# Minibinder recognition of a polyketide cyclase/dehydrase

The target was a polyketide cyclase/dehydrase from Gammaproteobacteria.

Target sequence: MKTFLLYFLCIFSIASWAQDNVKYVSDNGFIVENKFETDVEAAKVWDALINDVDLWWPKSHSWWGEEGTFSIEPKAGGCFCENAKERSAEHMHIAFVDSNKLLRMTGGLGPLQGMGMHGALDWQFEELAKGTQVTLSYRVTGINKDGFKQLAKIVADVQNIQLNSLKRYVESNAE

Starting binder: MKKIIERIEEIMKRLQKRVGKDNPEFKFFINIVMDILKSYEEDKDDDEDEEEEEELIEELAEFLKLFARNMII

Here is the predicted structure of the unmutated complex.
């Protein structure tokens, strides 16, 4: 009976520890990181990220839903933008592009923008023996009277959903 | 998860009265919250449901209240 209880506690501790996507929290900001691996080659994953964002980005994570169109202009000074007729939003600014390796966006993603948050959001690509690893890392700074502990967890969860939408898209379209 | 969704809907209803029915930033936040709940439902472990569900509800409720406070500037 004691031995069974000891194994039970160890199993739960290990499982909880392995799923922490919040890497840093302070009074001035946070870092979150999500990643996936896929058998899809890096150039195809990169092409989907850049050119098909309107097809894989969750429509629920948008100002205008089905009425709007997302796009990425893949050059320094470009835009990750949503447009719906006369309405537009810059979700992120494009600051750095090295094709198939790194896309860096800057700003406050979605609702973080109105909260006065700002940061660097990196889409990092690593070529594997078979396929690709994509790491999405967001380093955010700002002022928040209630601290960043809960906000960081929510941002990590939101970005995990967004990142997994890309994974599902590329794996569904693999030929 | 049904009980979580009902509690979150009550909080959203009260906050919507404060920020207005057609506030687009609040709608954005609601959609994000619902997607987080759906993702949690798909990944949850039955042995962990009771306490993890309550913590998730509290985190999402505080997140919604934080957003609503920042919009009433």
């Amino acid at each position: 009976m004691k031995t069974f209880l000891l194994y039970f506690l160890c199993i739960f501790s290990i499982a909880s520890w392995a799923q922490d996507n919040v890497k840093y929290v302070s009074d001035n900001g946070f870092i979150v990181e999500n990643k996936f691996e896929t058998d899809v080659e890096a150039a195809k994953v990169w092409d989907a990220l850049i050119n098909d964002v309107d097809l894989w980005w969750p429509k629920s994570h948008s100002w205008w839903g089905e009425e709007g169109t997302f796009s990425i202009e893949p050059k320094a000074g470009g835009c990750f933008c949503e447009n719906a007729k006369e309405r537009s939003a810059e979700h992120m600014h494009i600051a750095f592009v090295d094709s198939n390796k790194l896309l860096r966006m800057t700003g406050g993603l979605g609702p973080l923008q109105g909260m006065g948050m700002h940061g660097a959001l990196d889409w990092q690509f690593e070529e594997l023996a078979k396929g690709t690893q994509v790491t999405l890392s967001y380093r955010v700074t700002g002022i928040n009277k209630d601290g960043f502990k809960q906000l960081a967890k929510i941002v990590a969860d939101v970005q995990n959903i967004q990142l997994n939408s890309l994974k599902r898209y590329v794996e569904s379209n693999a030929e | 998860m049904k009980k979580i969704i009902e509690r979150i809907e009550e909080i959203m209803k009260r906050l919507q009265k404060r920020v207005g029915k057609d506030n687009p930033e609040f709608k954005f936040f609601i959609n994000i919250v619902m997607d987080i709940l759906k993702s949690y439902e798909e990944d949850k472990d039955d042995d962990e449901d009771e306490e993890e569900e309550e913590e998730l509800i509290e985190e999402l409720a505080e997140f919604l209240k934080l957003f609503a406070r920042n919009m009433i500037i």

Every structure and outcome here reflects a computational prediction of the interface, not a laboratory measurement.

## Binder helix 2 and the target's loops

The p.Phe29Gly variant was predicted to bind about as tightly as the starting design, which remained the baseline. Phe29, in binder helix 2, had rested against target Pro111, whereas glycine made no lasting contact. That ring apparently contributed little in this setting.

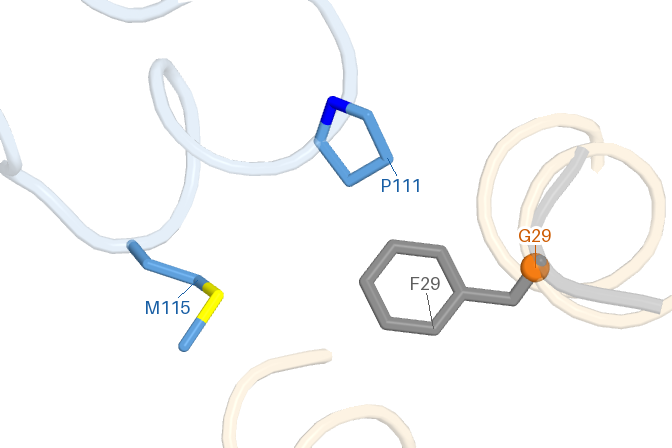
The p.Phe29Gly mutation near Pro111 and Met115, with the old side chain gray, the new one orange and target residues blue. Only one of the repeated predictions is pictured each time, with dashes for its possible hydrogen bonds; the text goes by what most predictions agree on, which may be fewer bonds.

With p.Phe28Thr, p.Asn31Ala, p.Glu48Asn and p.Arg69Trp, the predicted interaction suffered. Binder Phe28 had nestled among target His61, Ser62, Trp63, His91, Gly110 and Pro111. Asn31 had touched target Ser60, Arg69 had formed a salt bridge with target Asp146, and the binder's loop residue Glu48 had lacked a partner. The variant could not be placed reliably on the target. Losing the large ring at 28 was a plausible cause, though it was not isolated.

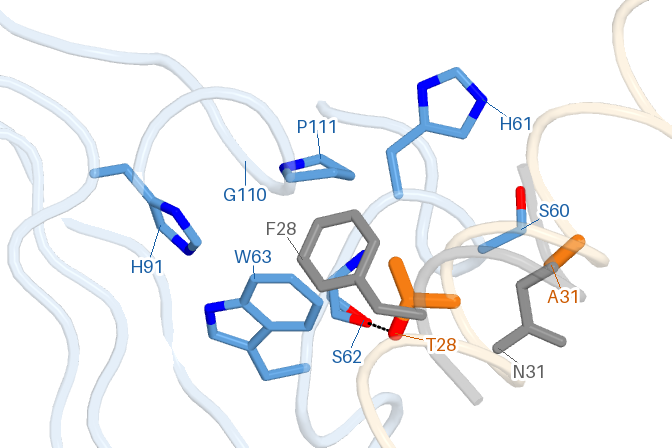
The p.Phe28Thr and p.Asn31Ala mutations beside target Ser60 to Trp63, His91, Gly110 and Pro111.

The pairing of p.Glu25Ile and p.Glu62Gly amounted to a loss for predicted binding. Binder Ile25 still met target Trp63, but Gly62, in helix 3, gave up the contact with target Gln150. The binder shifted: Glu59 reached target Ile154, while Phe28 left target His91 and Gly110, and Ile32 left target Pro111. Glycine may also have loosened the helix.

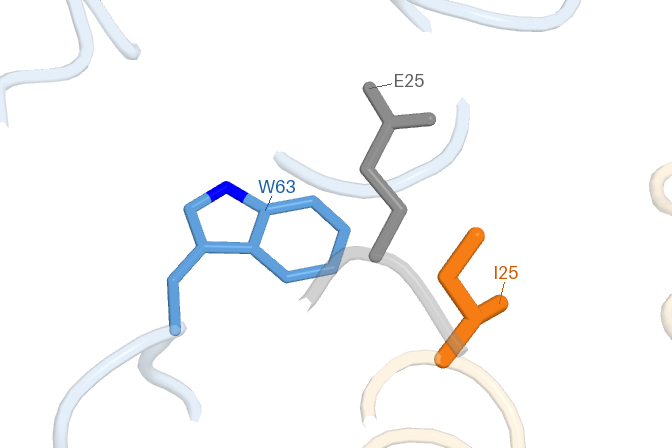
The p.Glu25Ile mutation beside target Trp63.

## The target helix around Ile154

When p.Asp35Ser, p.Ile36Leu, p.Glu59Leu and p.Arg69Asp were introduced, predicted binding improved, and this variant became the baseline. Binder Ser35 kept a hydrogen bond to target His61 but not to Ser60. Leu36 covered target Ile154, Asp157 and Val158, as isoleucine had. Position 59 traded target Lys153 for Gln150 and Ile154, and binder Tyr40 gained a hydrogen bond to target Asp157.

Better nonpolar coverage of target Ile154 may have outweighed two apparent costs: binder Phe28 lost target Pro111, and Asp69 replaced a salt bridge with a like charge near target Asp146. No mutation could be credited individually.

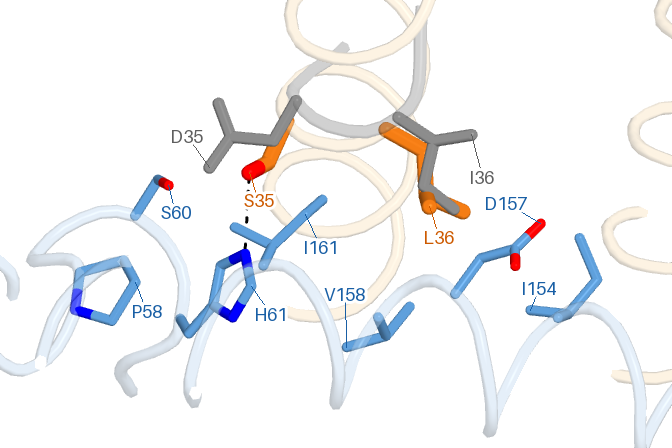
The p.Ile36Leu and p.Asp35Ser mutations near target Ser60, His61, Ile154, Asp157 and Val158.

The variant carrying p.Leu36Lys and p.Lys44Glu was predicted to bind far less tightly than the baseline. No dependable binding arrangement emerged. Binder position 44 had made no regular contact, so suspicion fell mainly on Lys36, which would have brought a charge against target Ile154 and Val158, a cost that neighbouring Asp157 might not repay.

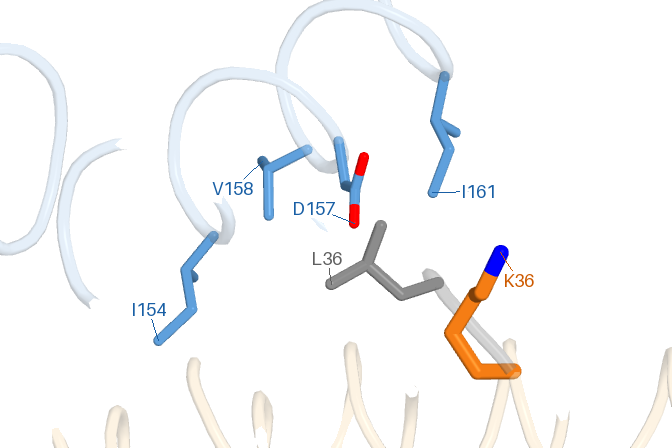
The p.Leu36Lys mutation facing target Ile154, Asp157, Val158 and Ile161.

## Binder helix 3, target Met115 and target Gln150

The modelled interaction benefited from p.Met71Phe, which was carried forward. Met71, near the end of binder helix 3, had found no stable partner, but phenylalanine lay against target Gly114 and Met115. Binder Phe28 also regained target Pro111, although Phe63 lost target Leu151. A flat, rigid ring probably suited the surface left open by a glycine better than flexible methionine did.

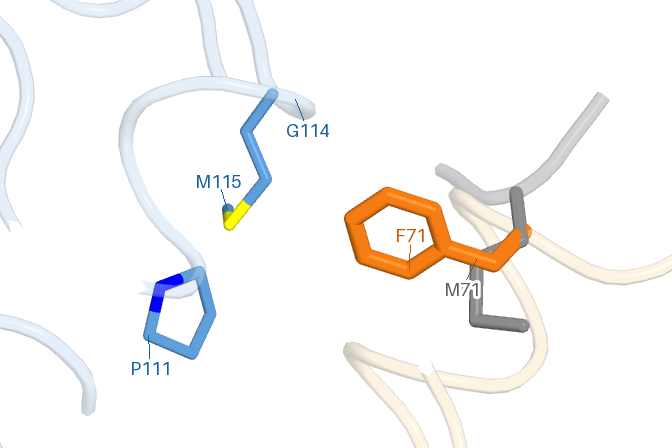
The p.Met71Phe mutation near target Pro111, Gly114 and Met115.

Together, p.Glu55Pro, p.Glu62Ile, p.Leu66Val and the reversion p.Phe71Met were a setback for predicted binding. Binder Ile62 added target Ile154 to its Gln150 contact, but the shorter Val66 held only target Met115, losing Leu151, and Met71 again went unpartnered. Binder Leu36 slid from target Ile154 toward Ile161, while Phe29 and Leu59 lost target Pro111 and Gln150, respectively. The reversion likely explained part of the decline, and Pro55, though it did not touch the target, may have distorted helix 3.

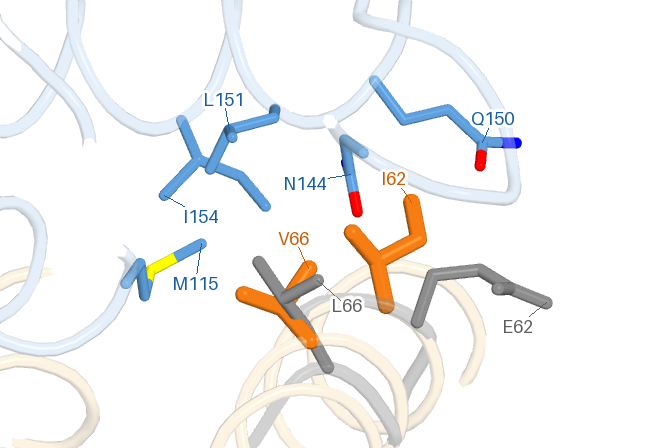
The p.Leu66Val and p.Glu62Ile mutations near target Met115, Gln150, Leu151 and Ile154.

When p.Glu62Asp was introduced, predicted binding stayed about the same, and the baseline stood. The shorter acid still reached target Gln150, suggesting that this polar contact did not require the full length of glutamate.

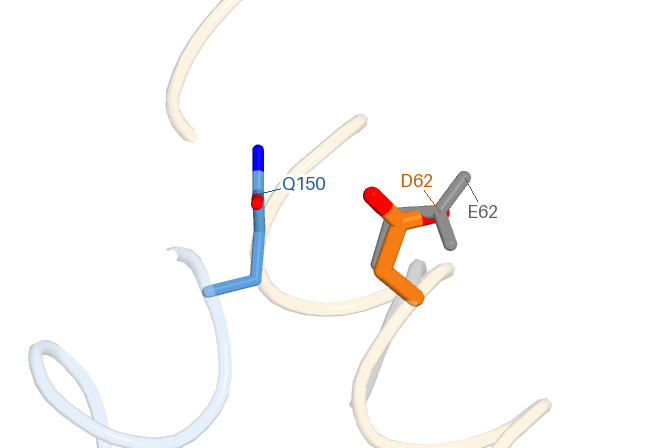
The p.Glu62Asp mutation beside target Gln150.

## The margins of the interface

The p.Leu60Arg variant was predicted to bind much less tightly than the baseline. Binder Leu60 had only grazed target Ile154, and arginine made no persistent contact. Yet the binder moved, separating Phe28 from target Pro111, Leu36 from target Ile154 and Leu59 from target Gln150. Leucine may therefore have served mainly to hold the binder's helices together, a role poorly suited to a charged side chain.

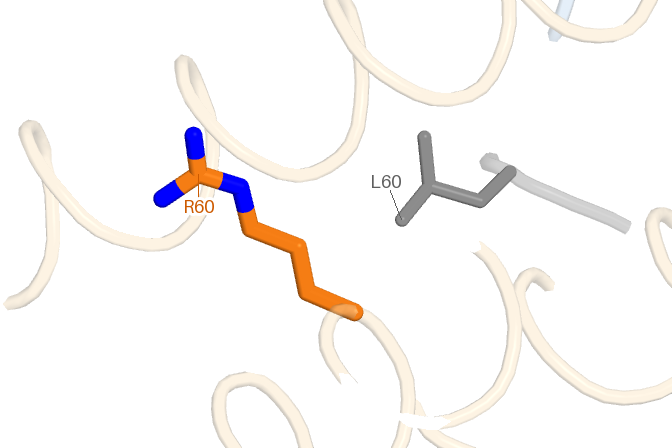
The p.Leu60Arg mutation, with the old binder superimposed on the new pose and no target residue close enough to draw.

The computed interaction suffered severely with p.Glu25Arg and p.Phe28Tyr. Binder Arg25 still touched target Trp63, but neighbouring Pro24 no longer did. Tyr28 retained the contacts of phenylalanine except target His91. A hydroxyl in this enclosed site could have been costly, although the charge reversal at 25 could also have been responsible.

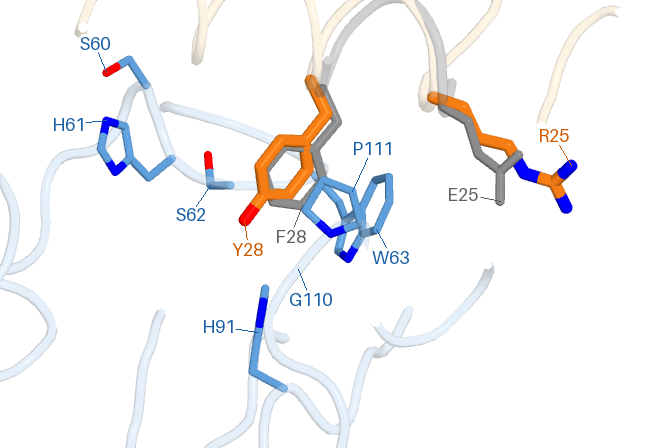
The p.Phe28Tyr and p.Glu25Arg mutations near target His61, Ser62, Trp63, His91 and Pro111.

The combination of p.Tyr40Met, p.Leu60Val, p.Asp69Pro and p.Asn70Leu was a large loss for predicted binding. Binder Met40 forfeited the hydrogen bond to target Asp157, Val60 fell short of target Ile154, and Leu70 met target Met115 as asparagine had. Pro69 removed the like charge near target Asp146 but risked disrupting helix 3. The binder shifted, with Phe29, Leu36 and Leu59 losing target Pro111, Ile154 and Gln150, respectively. Blame could not be apportioned.

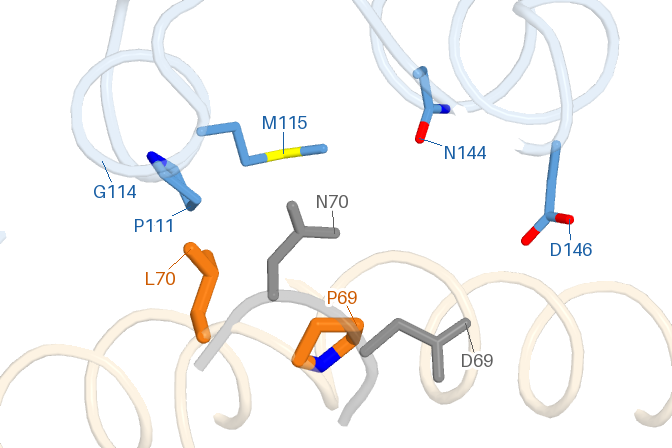
The p.Asn70Leu and p.Asp69Pro mutations near target Gly114, Met115, Asn144 and Asp146.

On introducing p.Leu60His and p.Glu62Asp, predicted binding weakened. Binder Asp62 formed a hydrogen bond to target Gln150, while His60 lost the light touch on target Ile154. Since p.Glu62Asp alone had been neutral, histidine was the likely cause, consistent with a supporting role for leucine at 60.

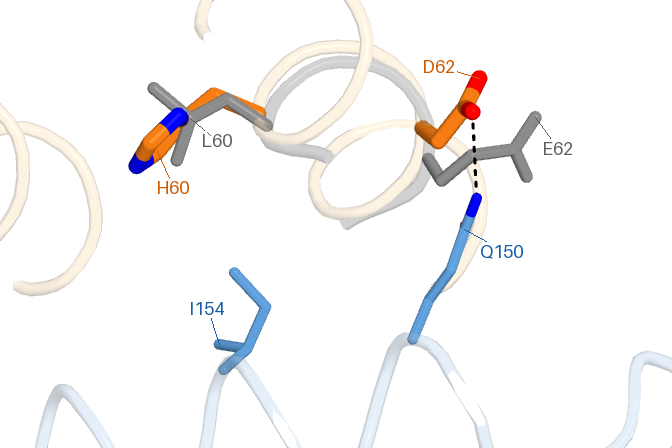
The p.Glu62Asp and p.Leu60His mutations near target Gln150 and Ile154.

## The surfaces near target Trp63 and Asp146

The variant bearing p.Pro24Lys and p.Lys44Met was predicted to bind far more tightly than the baseline, and replaced it. Binder Lys24 touched target Trp63, as proline had, and Met44, like the lysine before it, had no consistent target partner. The new contacts were like-charge approaches, of binder Lys24 to target Arg87 and binder Lys65 to target Lys145, which did not explain the gain. Either mutation might instead have acted through the conformation of helix 2.

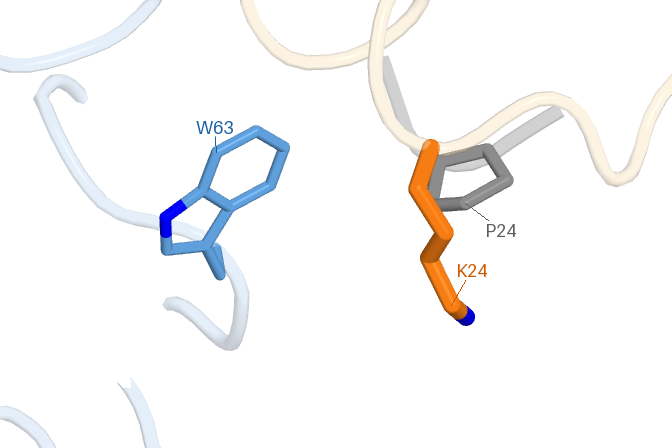
The p.Pro24Lys mutation beside target Trp63.

With p.Lys17Ala, p.Asn31Ser, p.Phe63Ala and p.Leu66Ile, the predicted interaction deteriorated sharply. Binder position 17, in helix 1, stayed clear of the target, and Ser31 gained a hydrogen bond to the backbone of target Ser60. Ala63 still touched target Ile154, though with far less bulk, and Ile66 abandoned target Met115 and Leu151 for Asp146. Binder Lys65 lost its salt bridge to target Asp146, and Ser35 fitted less closely against target His61. New contacts from binder Ile32 and Phe67 to target Pro111 apparently could not offset the thinner hydrophobic face of helix 3.

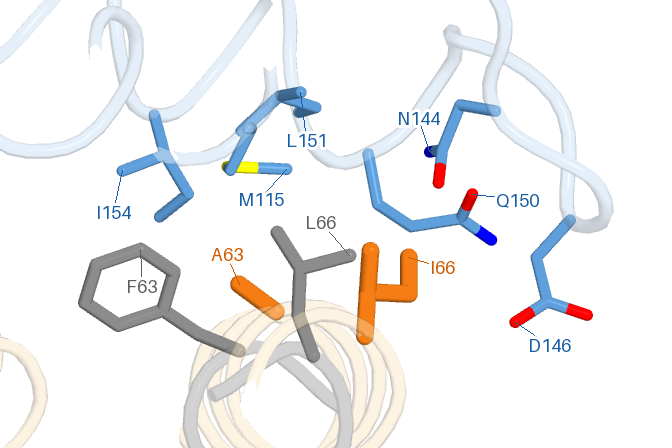
The p.Leu66Ile and p.Phe63Ala mutations near target Met115, Asp146, Leu151 and Ile154.

The set p.Phe28Tyr, p.Leu59Ile, p.Lys65Phe and p.Phe71Lys represented a heavy loss for modelled binding. Here binder Tyr28 kept every contact of phenylalanine, including target His91. Ile59 retained target Ile154 but lost Gln150 and Lys153, and Phe65 gave up the salt bridge with target Asp146. Lys71 left target Gly114 and Met115, and binder Asn70 also withdrew from Met115. These losses along helix 3 offered an explanation without establishing whether tyrosine itself was harmful.

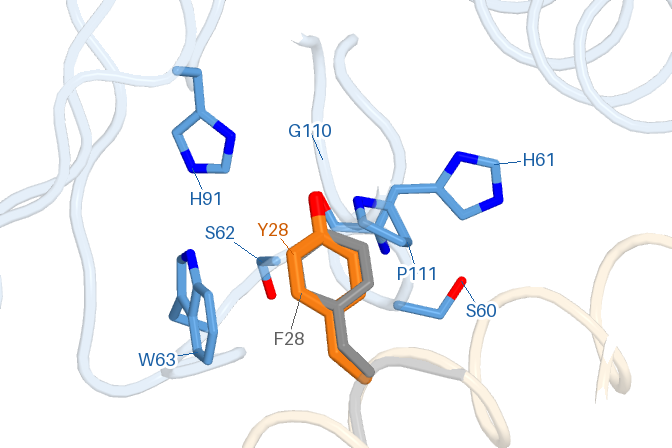
The p.Phe28Tyr mutation among target His61, Ser62, Trp63, His91, Gly110 and Pro111.

## Binder helix 2 near target Asn160 and Pro111

When p.Asp43Lys was introduced, predicted binding declined. Binder Asp43 had made no sustained contact, and lysine merely brushed target Asn160. Like-charge approaches of binder Lys24 to target Arg87 and binder Glu62 to target Asp146 disappeared, so the contacts did not account for the result.

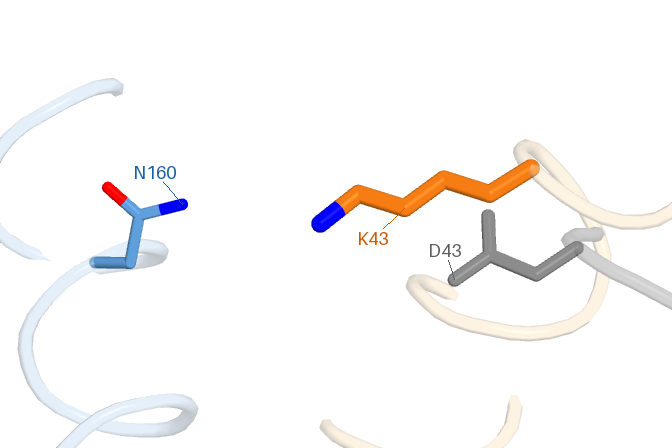
The p.Asp43Lys mutation near target Asn160.

The p.Phe29Tyr variant was predicted to bind far less tightly than the baseline. Its ring still met target Pro111, and only like-charge approaches by binder Glu62 and Lys65 were lost, leaving no clear explanation. Glycine had been tolerated here in the starting design, so an awkwardly placed hydroxyl seemed likelier than a strict need for phenylalanine.

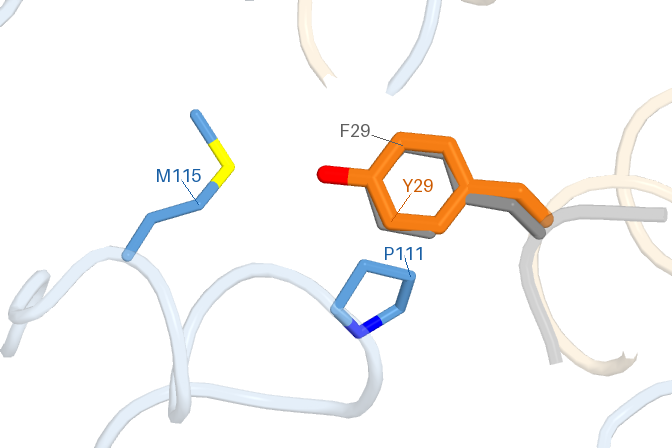
The p.Phe29Tyr mutation near target Pro111 and Met115.

## What the target favored

The best design carried p.Pro24Lys, p.Asp35Ser, p.Ile36Leu, p.Lys44Met, p.Glu59Leu, p.Arg69Asp and p.Met71Phe. It was predicted to bind far better than the starting design, with a confidently modelled interface.

Final binder: MKKIIERIEEIMKRLQKRVGKDNKEFKFFINIVMSLLKSYEEDMDDDEDEEEEEELIELLAEFLKLFADNFII

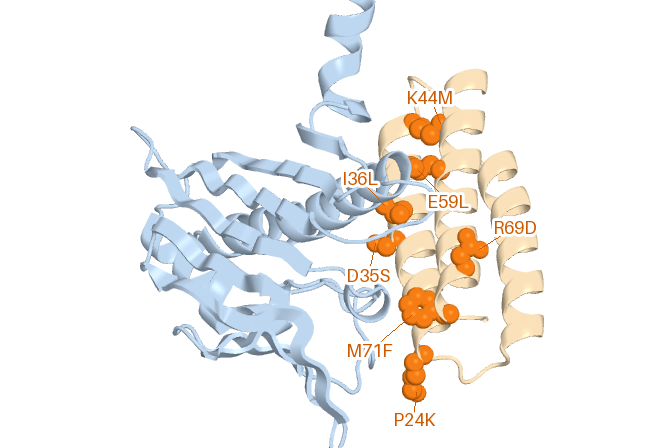
The whole final complex, with the target pale blue, the binder pale orange and side chains that differ from the start as orange spheres.

The predictions favored a largely hydrophobic face across binder helices 2 and 3. Phe28 occupied the site around target His61, Trp63 and Pro111. Leu36, Leu59 and Phe63 converged on target Ile154, Leu66 covered target Met115 and Leu151, and Phe71 lay over target Gly114 and Met115. Of these, only Phe71 was tested by a mutation made alone.

Polar binder residues completed the interface, with Ser35 hydrogen-bonded to target His61, Tyr40 to target Asp157, and Lys65 paired with target Asp146. Position 62 accepted either acid. Lys24 and Met44 were favored as a pair, for reasons the contacts left open.

The predictions argued against arginine or histidine at binder position 60, tyrosine at 29 and lysine at 43. Less certainly, because other mutations accompanied them, they disfavored replacing Phe28, placing a charge at 36 or 71, shrinking 63 or 66, and putting proline or glycine into helix 3.